A binder at this site on the PhiRv1 phage protein of Mycobacteriaceae has to cover nonpolar helical surface that is interspersed with charged side chains. Burying the nonpolar groups is favorable, but any charge buried with them gives up its water and needs a partner in return.

The target sequence: MSRAIKARGRLGNAARNSPDQVDDRRRDLIEAKAADYIEKVLAQRPPLTDEQRNRLAELLRPVRKGGA

The starting binder, a nanobody (VHH): QVQLQESGGGLVQPGGSLRLSCTASESISSFYLIGWYRQISGKERELVARIGNASGSTDYSDSVKGRFTITRDNTKNTVYLQMNSLKRGDTAVYYCNATIYLGGALVDIWGQGTQVTVSS

Modelled complex:
């Protein structure tokens, strides 16, 4: 069962039974969908190069602003 | 850190069977992909079998399809490669591999390798 299917089920349960958790379960679903897609991408042939993986990983890193 | 340990290699006659095990130092449920590669002497490392952690989709090289089966056991943090109908051409060092997100990067983790020798 995909990560997104499991997360969608938990979101539905929260909507019915734990409304204060709904936003957390929505964020979980967003993450789960991304993880499912990342798994699919990583399984492709030919595989991504290390540089391509690095560029994609950089998209998710928090951006720091320099103090100066 | 994530470590992978292979076991189960050895010497076997053609037509024989072996089961390789790969045990992770952390839960394998969090990995993206986990599987087996091999290096035949004088050749580059090649994919043997791989499983998508959530999808359960398997991918086998054509040379092993129908003879090898990859499975996982979450309760033991272990992935197995069942190798049946072994041929001399299967002689290689077999490596466990996992693809994970670690330290802000997508990385491959490799085991140390286990030797499989198919000889009469």
């Amino acid at each position: 069962m995909s990560r997104a299917i499991k997360a969608r089920g938990r979101l539905g349960n929260a909507a019915r039974n734990s409304p204060d958790q709904v936003d957390d379960r929505r964020r979980d679903l967003i993450e789960a969908k991304a993880a499912d897609y990342i798994e699919k991408v990583l399984a492709q042939r030919p595989p991504l190069t290390d540089e391509q993986r690095n560029r994609l990983a950089e998209l998710l890193r928090p951006v720091r602003k320099g103090g100066a | 850190q994530v470590q992978l340990q292979e076991s189960g290699g050895g010497l076997v006659q053609p037509g024989g069977s072996l089961r390789l095990s790969c045990t992770a130092s952390e839960s394998i449920s969090s990995f993206y992909l986990i599987g087996w590669y091999r290096q035949i002497s004088g050749k580059e490392r090649e994919l043997v079998a791989r499983i998508g952690n959530a999808s359960g989709s398997t991918d086998y090289s054509d040379s092993v399809k129908g003879r090898f089966t990859i499975t996982r056991d979450n309760t033991k943090n272990t992935v197995y490669l069942q190798m049946n109908s072994l041929k001399r051409g299967d002689t290689a060092v077999y490596y466990c591999n996992a693809t994970i997100y670690l330290g802000g990067a997508l990385v491959d983790i490799w085991g140390q390798g286990t030797q499989v020798t198919v000889s009469s």

Residues are numbered sequentially along each chain, not by an antibody scheme. All structures are computed, and each reported change in binding is a model's assessment of the interface, not a measurement.

The target's Ala35, Ile38, Leu42, Ala43 and Ala57 supply the nonpolar surface, with Arg3, Asp36, Glu39, Arg45 and Arg53 among and around them. Each variant is made from the working design, the best so far, which at first is the starting nanobody. Edited residues always belong to the binder.

## Variant 1: positions 33, 55 and 59

Together, Leu33→Val, Ser55→Ala and Asp59→Leu push predicted binding sharply downward. The model cannot place this variant reliably, so only the old contacts offer clues. Leu33 rests against the target's Leu42 and Ala43, Ser55 hydrogen-bonds to target Glu39, and Asp59 forms a salt bridge with target Arg45. The edits shorten the first side chain and strip the polar groups from the other two, and any of these could matter.

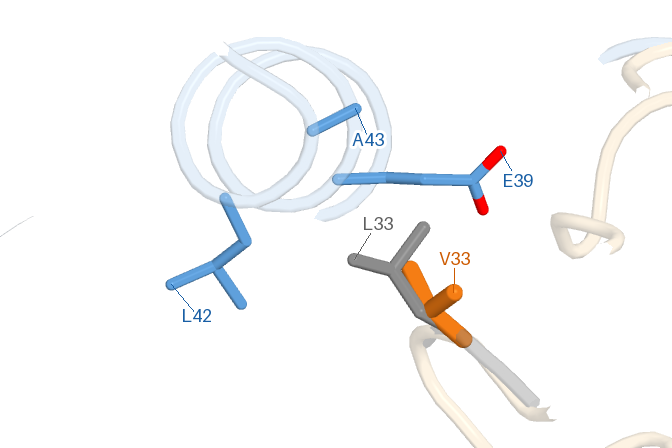
Leu33→Val overlaid on the earlier pose near target Glu39, Leu42 and Ala43, with the old side chain gray, the new one orange and the target's residues blue. In every panel, a dashed line is a polar contact in that particular model; some don't hold up in repeat predictions, and the text doesn't count them.

## Variant 2: positions 32, 54 and 108

The edits are Tyr32→Trp, Ala54→Met and Asp108→Leu, and the computed verdict is a large loss. No trustworthy pose emerges. Tyr32 lies across the target's Ala35, Ile38, Glu39 and Leu42, while Ala54 sits against target Arg3, so larger side chains may crowd both spots. Leucine also cannot replace the salt bridge from Asp108 to target Arg53.

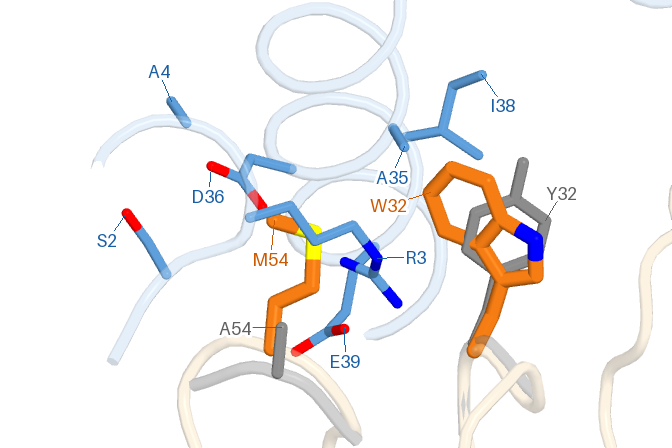
Tyr32→Trp and Ala54→Met overlaid on the earlier pose, with target Arg3, Ala35, Asp36, Ile38 and Glu39.

## Variant 3: positions 50, 53 and 55

The variant with Arg50→Tyr, Asn53→Ser and Ser55→Tyr, set against the working design, is predicted to be a much weaker binder. Its position on the target is unresolved. Replacing Arg50 removes a positive charge near target Arg45, but also the side chain that hydrogen-bonds to the backbone of target Ala43. Tyrosine at 55 may be too long to reproduce serine's bond to target Glu39.

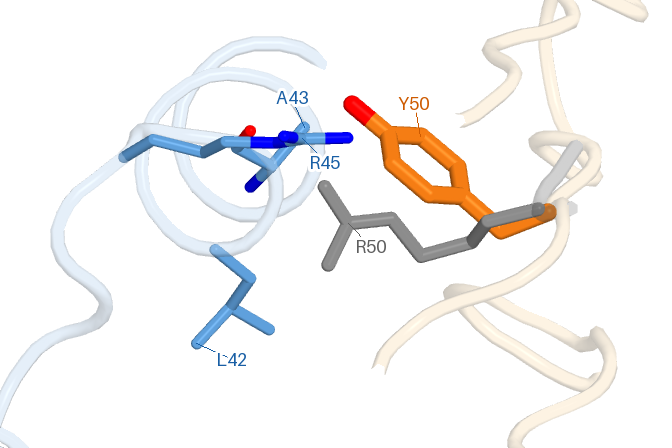
Arg50→Tyr overlaid on the earlier pose, with target Leu42, Ala43 and Arg45.

## Variant 4: positions 33, 104 and 108

With Leu33→Val, Gly104→Ser and Asp108→Thr, the binder is expected to lose much of its affinity. The model finds no dependable docking. Valine has less reach toward the target's Leu42 and Ala43, and threonine has no charge to offer target Arg53. Gly104 only grazes target Ala57 and Arg61, though glycine's flexibility could matter to the shape of CDR3.

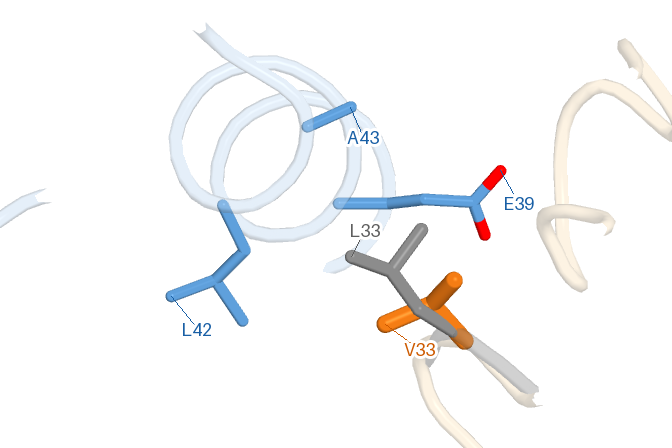
Leu33→Val overlaid on the earlier pose, with target Glu39, Leu42 and Ala43.

## Variant 5: positions 31, 55 and 105

Phe31→Leu, Ser55→Asn and Ala105→Trp drive modelled binding far down, leaving no credible pose. Phe31 bonds to target Arg3 through its backbone, which leucine could also do. Likelier problems are the altered hydrogen-bond geometry between position 55 and target Glu39, or a bulky indole where Ala105 just brushes target Ala57.

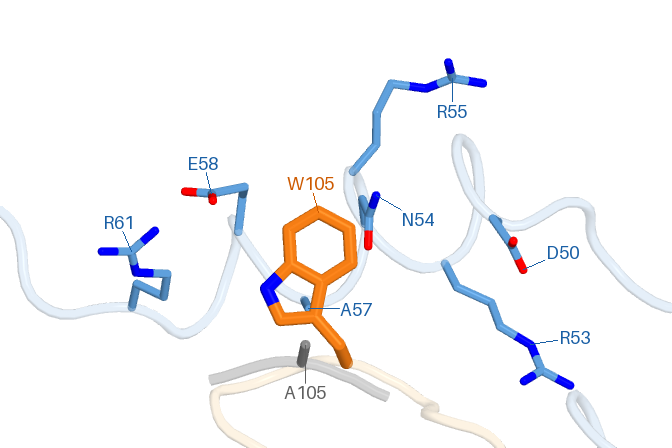
Ala105→Trp overlaid on the earlier pose, with target Arg53, Asn54, Ala57, Glu58 and Arg61.

## Variant 6: positions 32, 33 and 99

For Tyr32→Gly, Leu33→Ala and Thr99→Val, the predicted verdict is a heavy loss. The complex is too uncertain to read. The first two edits remove most of the CDR1 surface covering the target's helix from Ala35 to Ala43, which plausibly outweighs a similarly sized replacement at the lightly engaged position 99.

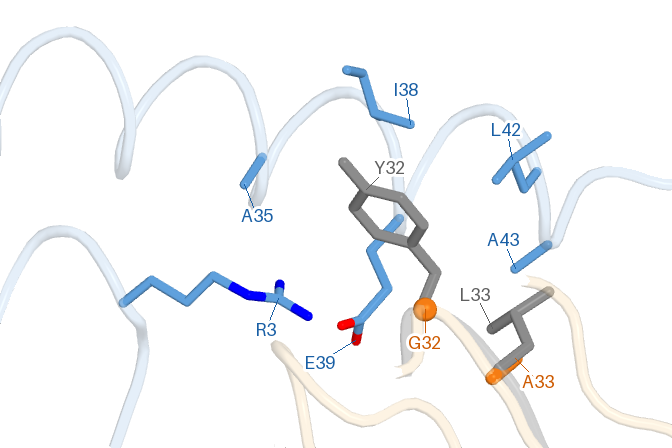
Tyr32→Gly and Leu33→Ala overlaid on the earlier pose, with target Ala35, Ile38, Glu39, Leu42 and Ala43.

## Variant 7: positions 53, 54 and 99

The variant carrying Asn53→Met, Ala54→Ser and Thr99→Ile is modelled as a stronger binder than the working design. Ser54 keeps alanine's contacts and adds hydrogen bonds to target Asp36 and the backbone of target Arg3, a good use of a small hydroxyl in a polar corner. Ile99 packs against target Leu42, which threonine hardly reached, and Met53 retains the backbone bond to target Glu39.

Elsewhere, the binder's Leu33 gains contact with target Glu39, while its Asp108 comes near the like-charged target Asp50. The credit cannot be divided among the edits, and all three enter the working design.

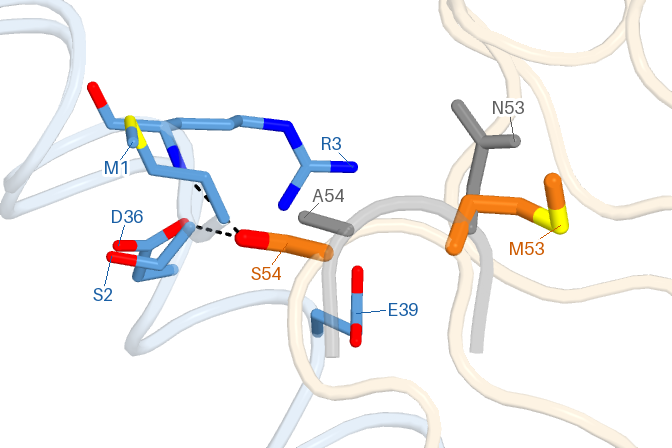
Ala54→Ser and Asn53→Met, with target Met1, Ser2, Arg3, Asp36 and Glu39.

## Variant 8: positions 53, 54 and 108

Met53→Glu, Ser54→Tyr and Asp108→Asn are expected to cost a great deal of affinity. Without a reliable pose, each remains a suspect. Glutamate brings a negative charge close to target Glu39, tyrosine may overfill serine's niche by target Arg3 and Asp36, and asparagine gives up the charge pairing with target Arg53.

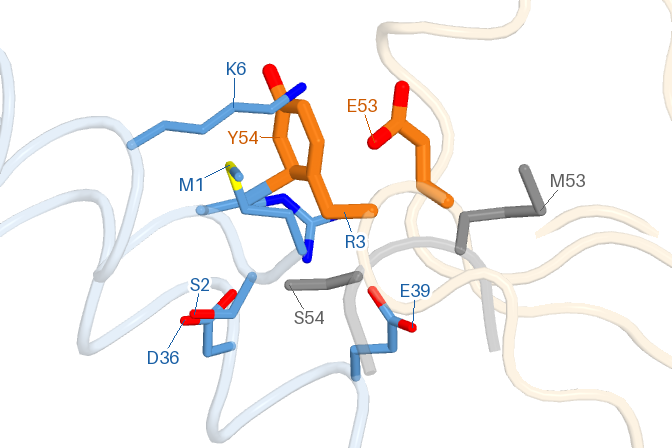
Ser54→Tyr and Met53→Glu, with target Arg3, Asp36 and Glu39.

## Variant 9: positions 31 and 108

Phe31→Tyr with Asp108→Trp sends predicted binding steeply downward, and the model settles on no clear arrangement. The added hydroxyl at 31 need not disturb a backbone bond to target Arg3. Tryptophan is the more drastic change, putting a large neutral ring in place of the salt-bridge partner of target Arg53.

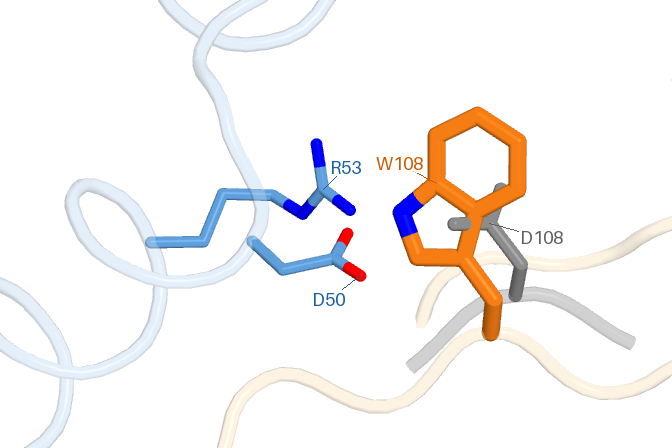
Asp108→Trp, with target Asp50 and Arg53.

## Variant 10: positions 31 and 32

Phe31→Tyr and Tyr32→Phe return a computed verdict of a gain. Tyr31 keeps the backbone bond to target Arg3, and Phe32 covers the same target residues as before: Ala35, Ile38, Glu39 and Leu42. A ring without a hydroxyl may suit this largely nonpolar patch better, though the edits are not separated. The binder's framework Tyr60 also gains a backbone hydrogen bond to target Arg45.

Both edits are carried forward. Since Phe31→Tyr is tolerated here, Asp108→Trp is the likely cause of the loss in variant 9.

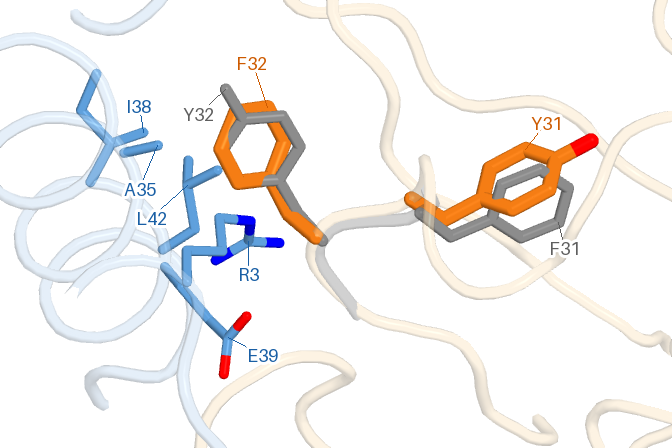
Tyr32→Phe and Phe31→Tyr, with target Arg3, Ala35, Ile38, Glu39 and Leu42.

## Variant 11: positions 32, 50 and 103

Compared with the working design, the Phe32→Tyr, Arg50→Leu and Gly103→Asn variant is a far weaker binder in the prediction. It has no well-defined pose. Earlier designs dock with Tyr32, so that reversal alone seems insufficient. Leucine cannot make the Arg50 side chain's bond to the backbone of target Ala43, and Gly103, which lacks a steady contact, may help CDR3 turn.

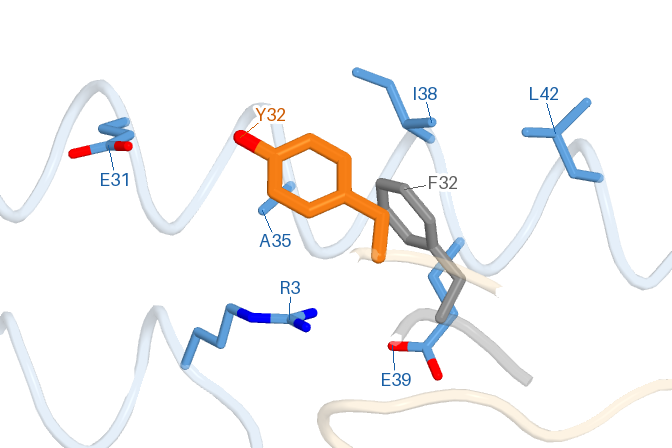
Phe32→Tyr, with target Ala35, Ile38, Glu39 and Leu42.

## Variant 12: positions 33, 50 and 106

The variant with Leu33→Arg, Arg50→Leu and Leu106→Ser is predicted to lose affinity badly. Its docking is uncertain, but both original leucines cover target Leu42, and a charged or small polar group is a poor substitute on such a surface. The hydrogen bond from Arg50 to target Ala43 is again forfeited.

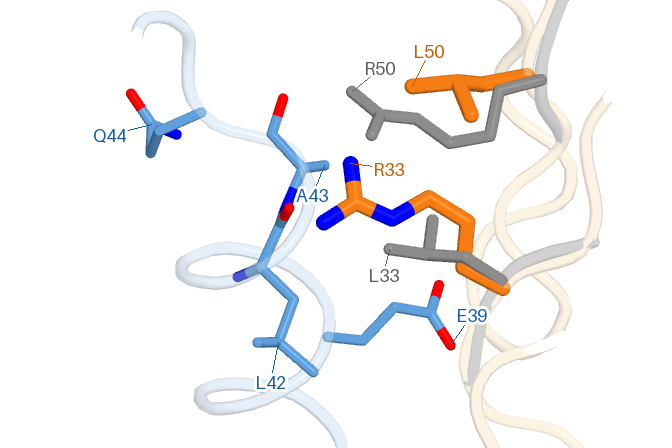
Leu33→Arg and Arg50→Leu overlaid on the earlier pose, with target Glu39, Leu42, Ala43 and Gln44.

## Variant 13: positions 32, 52 and 54

Phe32→Leu, Gly52→Ser and Ser54→Gly pull computed binding a long way down. Here the new contacts can be read. Leu32 only skims the helix that the aromatic ring covered. Gly54 keeps the backbone bond to target Glu39 but loses the contacts with target Arg3 and Asp36. Ser52 now presses against target Glu39, while the binder's Leu33 loses that contact. The interface appears to loosen in both CDR1 and CDR2.

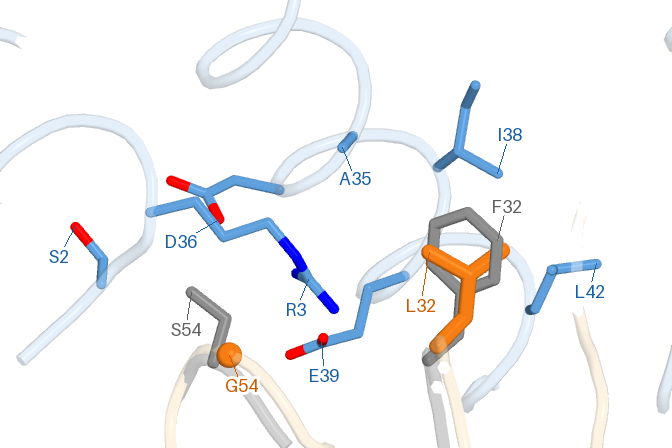
Phe32→Leu and Ser54→Gly, with target Arg3, Ala35, Asp36, Ile38, Glu39 and Leu42.

## Variant 14: positions 53, 104 and 107

On Met53→Asn, Gly104→Gln and Val107→Asp, the modelled verdict is a large loss, with no convincing placement. Asn53 makes the same backbone bond to target Glu39 in the starting design, so suspicion falls more on CDR3. Gly104 and Val107 touch the target only lightly, and their contacts do not explain the result. A change in loop shape might.

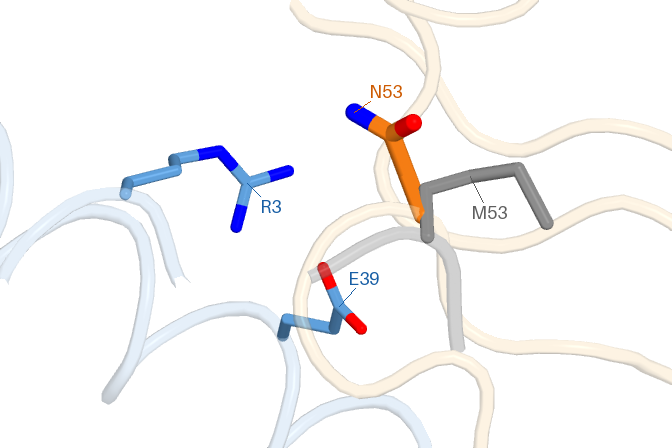
Met53→Asn, with target Arg3 and Glu39.

## Variant 15: positions 31 and 53

The Tyr31→Phe and Met53→Asn variant is computed to be a weaker binder than the working design. Both positions keep their backbone bonds, to target Arg3 and Glu39 respectively. The binder's Leu33 slips off target Glu39, while its Ile99 gains packing against target Arg53. The contacts give no clear cause, so the edited side chains may act indirectly.

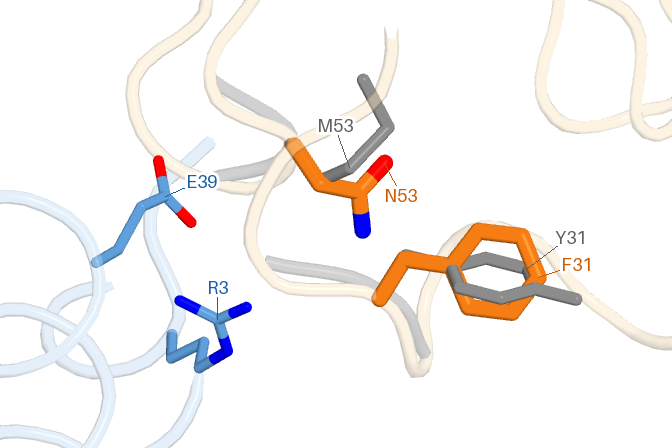
Met53→Asn and Tyr31→Phe, with target Arg3 and Glu39.

## Variant 16: positions 99, 105 and 106

With Ile99→Thr, Ala105→Arg and Leu106→Ile, the binder is expected to keep about the same affinity. Ile99 meets the target only lightly in the current pose, as does its replacement. Arg105 just brushes target Asn54 and Ala57. Ile106 preserves the nonpolar cover on target Leu42 and also reaches target Arg53, while the binder's Leu33 loses its contact with target Glu39. The working design is unchanged.

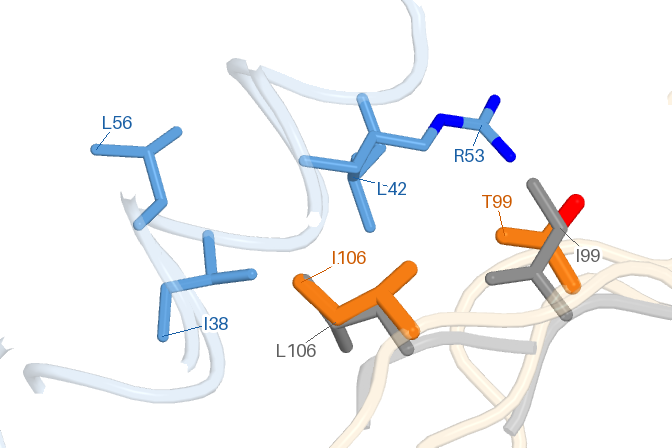
Leu106→Ile and Ile99→Thr, with target Ile38, Leu42, Arg53 and Leu56.

## Variant 17: positions 32, 52 and 106

Phe32→Gln, Gly52→Asn and Leu106→Trp lower predicted binding drastically, and no firm pose results. Glutamine puts a polar amide on the target's nonpolar helix face. Asparagine adds bulk beside target Glu39, and tryptophan may not fit where leucine meets target Leu42.

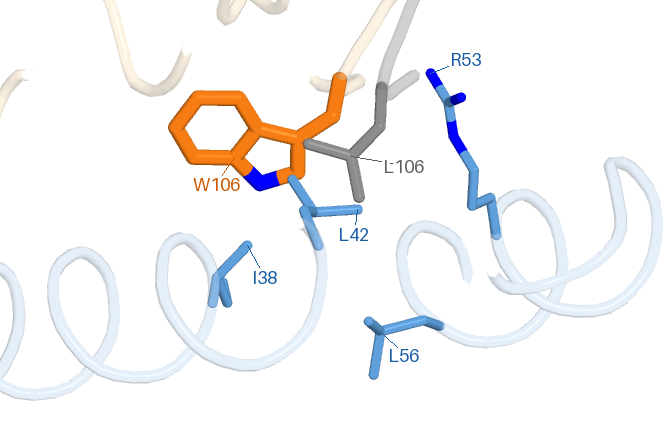
Leu106→Trp overlaid on the earlier pose, with target Ile38, Leu42, Arg53 and Leu56.

## Variant 18: positions 30, 31 and 105

For Ser30→Arg, Tyr31→Phe and Ala105→Lys, the predicted verdict is a gain. Arg30, like the serine before it, has no steady target contact. Phe31 keeps the backbone bond to target Arg3, and Lys105 only grazes target Ala57. The binder's Ile99 gains packing against target Arg53, but that also happens in variant 15, so the contacts leave the improvement unexplained.

All three edits are kept. Tyr31→Phe appearing in a gain suggests that Met53→Asn is behind the loss in variant 15.

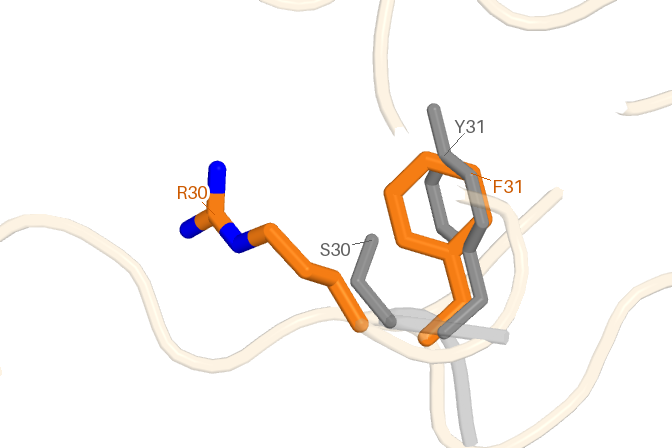
Tyr31→Phe and Ser30→Arg, with no target residue close enough to be drawn.

## The resulting design

Variant 18 is the best design overall: QVQLQESGGGLVQPGGSLRLSCTASESISRFFLIGWYRQISGKERELVARIGMSSGSTDYSDSVKGRFTITRDNTKNTVYLQMNSLKRGDTAVYYCNAIIYLGGKLVDIWGQGTQVTVSS

It differs from the start by Ser30→Arg, Tyr32→Phe, Asn53→Met, Ala54→Ser, Thr99→Ile and Ala105→Lys. It is predicted to bind far better than the starting nanobody, though the modelled interface is only moderately certain.

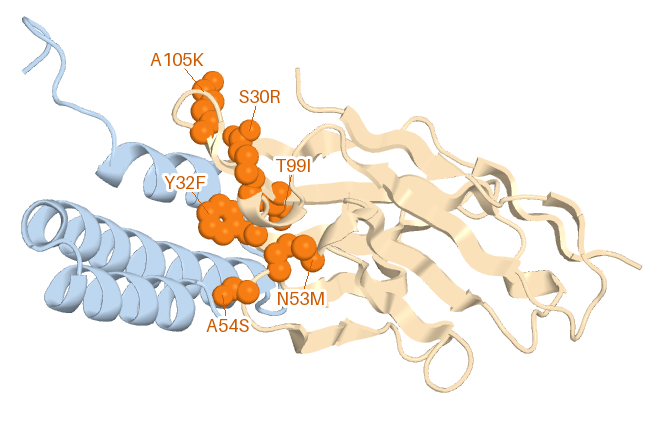
The whole final complex, with the target pale blue, the binder pale orange and the side chains that differ from the start as orange spheres.

## What this target wants

The predictions favor a nonpolar core over the target's Ala35, Ile38, Leu42 and Ala43. That means an aromatic ring at binder position 32, with phenylalanine in the best designs, leucine at 33, and leucine or isoleucine at 106.

Around the core they favor well-matched polar groups. The binder's Ser54 bonds to target Arg3 and Asp36, its Ser55 to target Glu39, and its Arg50 to the backbone of target Ala43. Binder Asp59 and Asp108 pair with target Arg45 and Arg53. Binder positions 31 and 53 bond through their backbones, with either phenylalanine or tyrosine workable at 31 and methionine apparently preferred at 53. Position 99 accepts isoleucine or threonine, and peripheral positions 30 and 105 accept long basic side chains.

The predictions disfavor shrinking the core or making it polar, putting bulk at binder positions 54 and 55, and giving up Arg50 or either salt bridge. Replacing the binder's glycines at 52, 103 and 104 also appears only in large predicted losses. Because every variant combines edits, these preferences are inferences from patterns, and none is established for a single residue alone.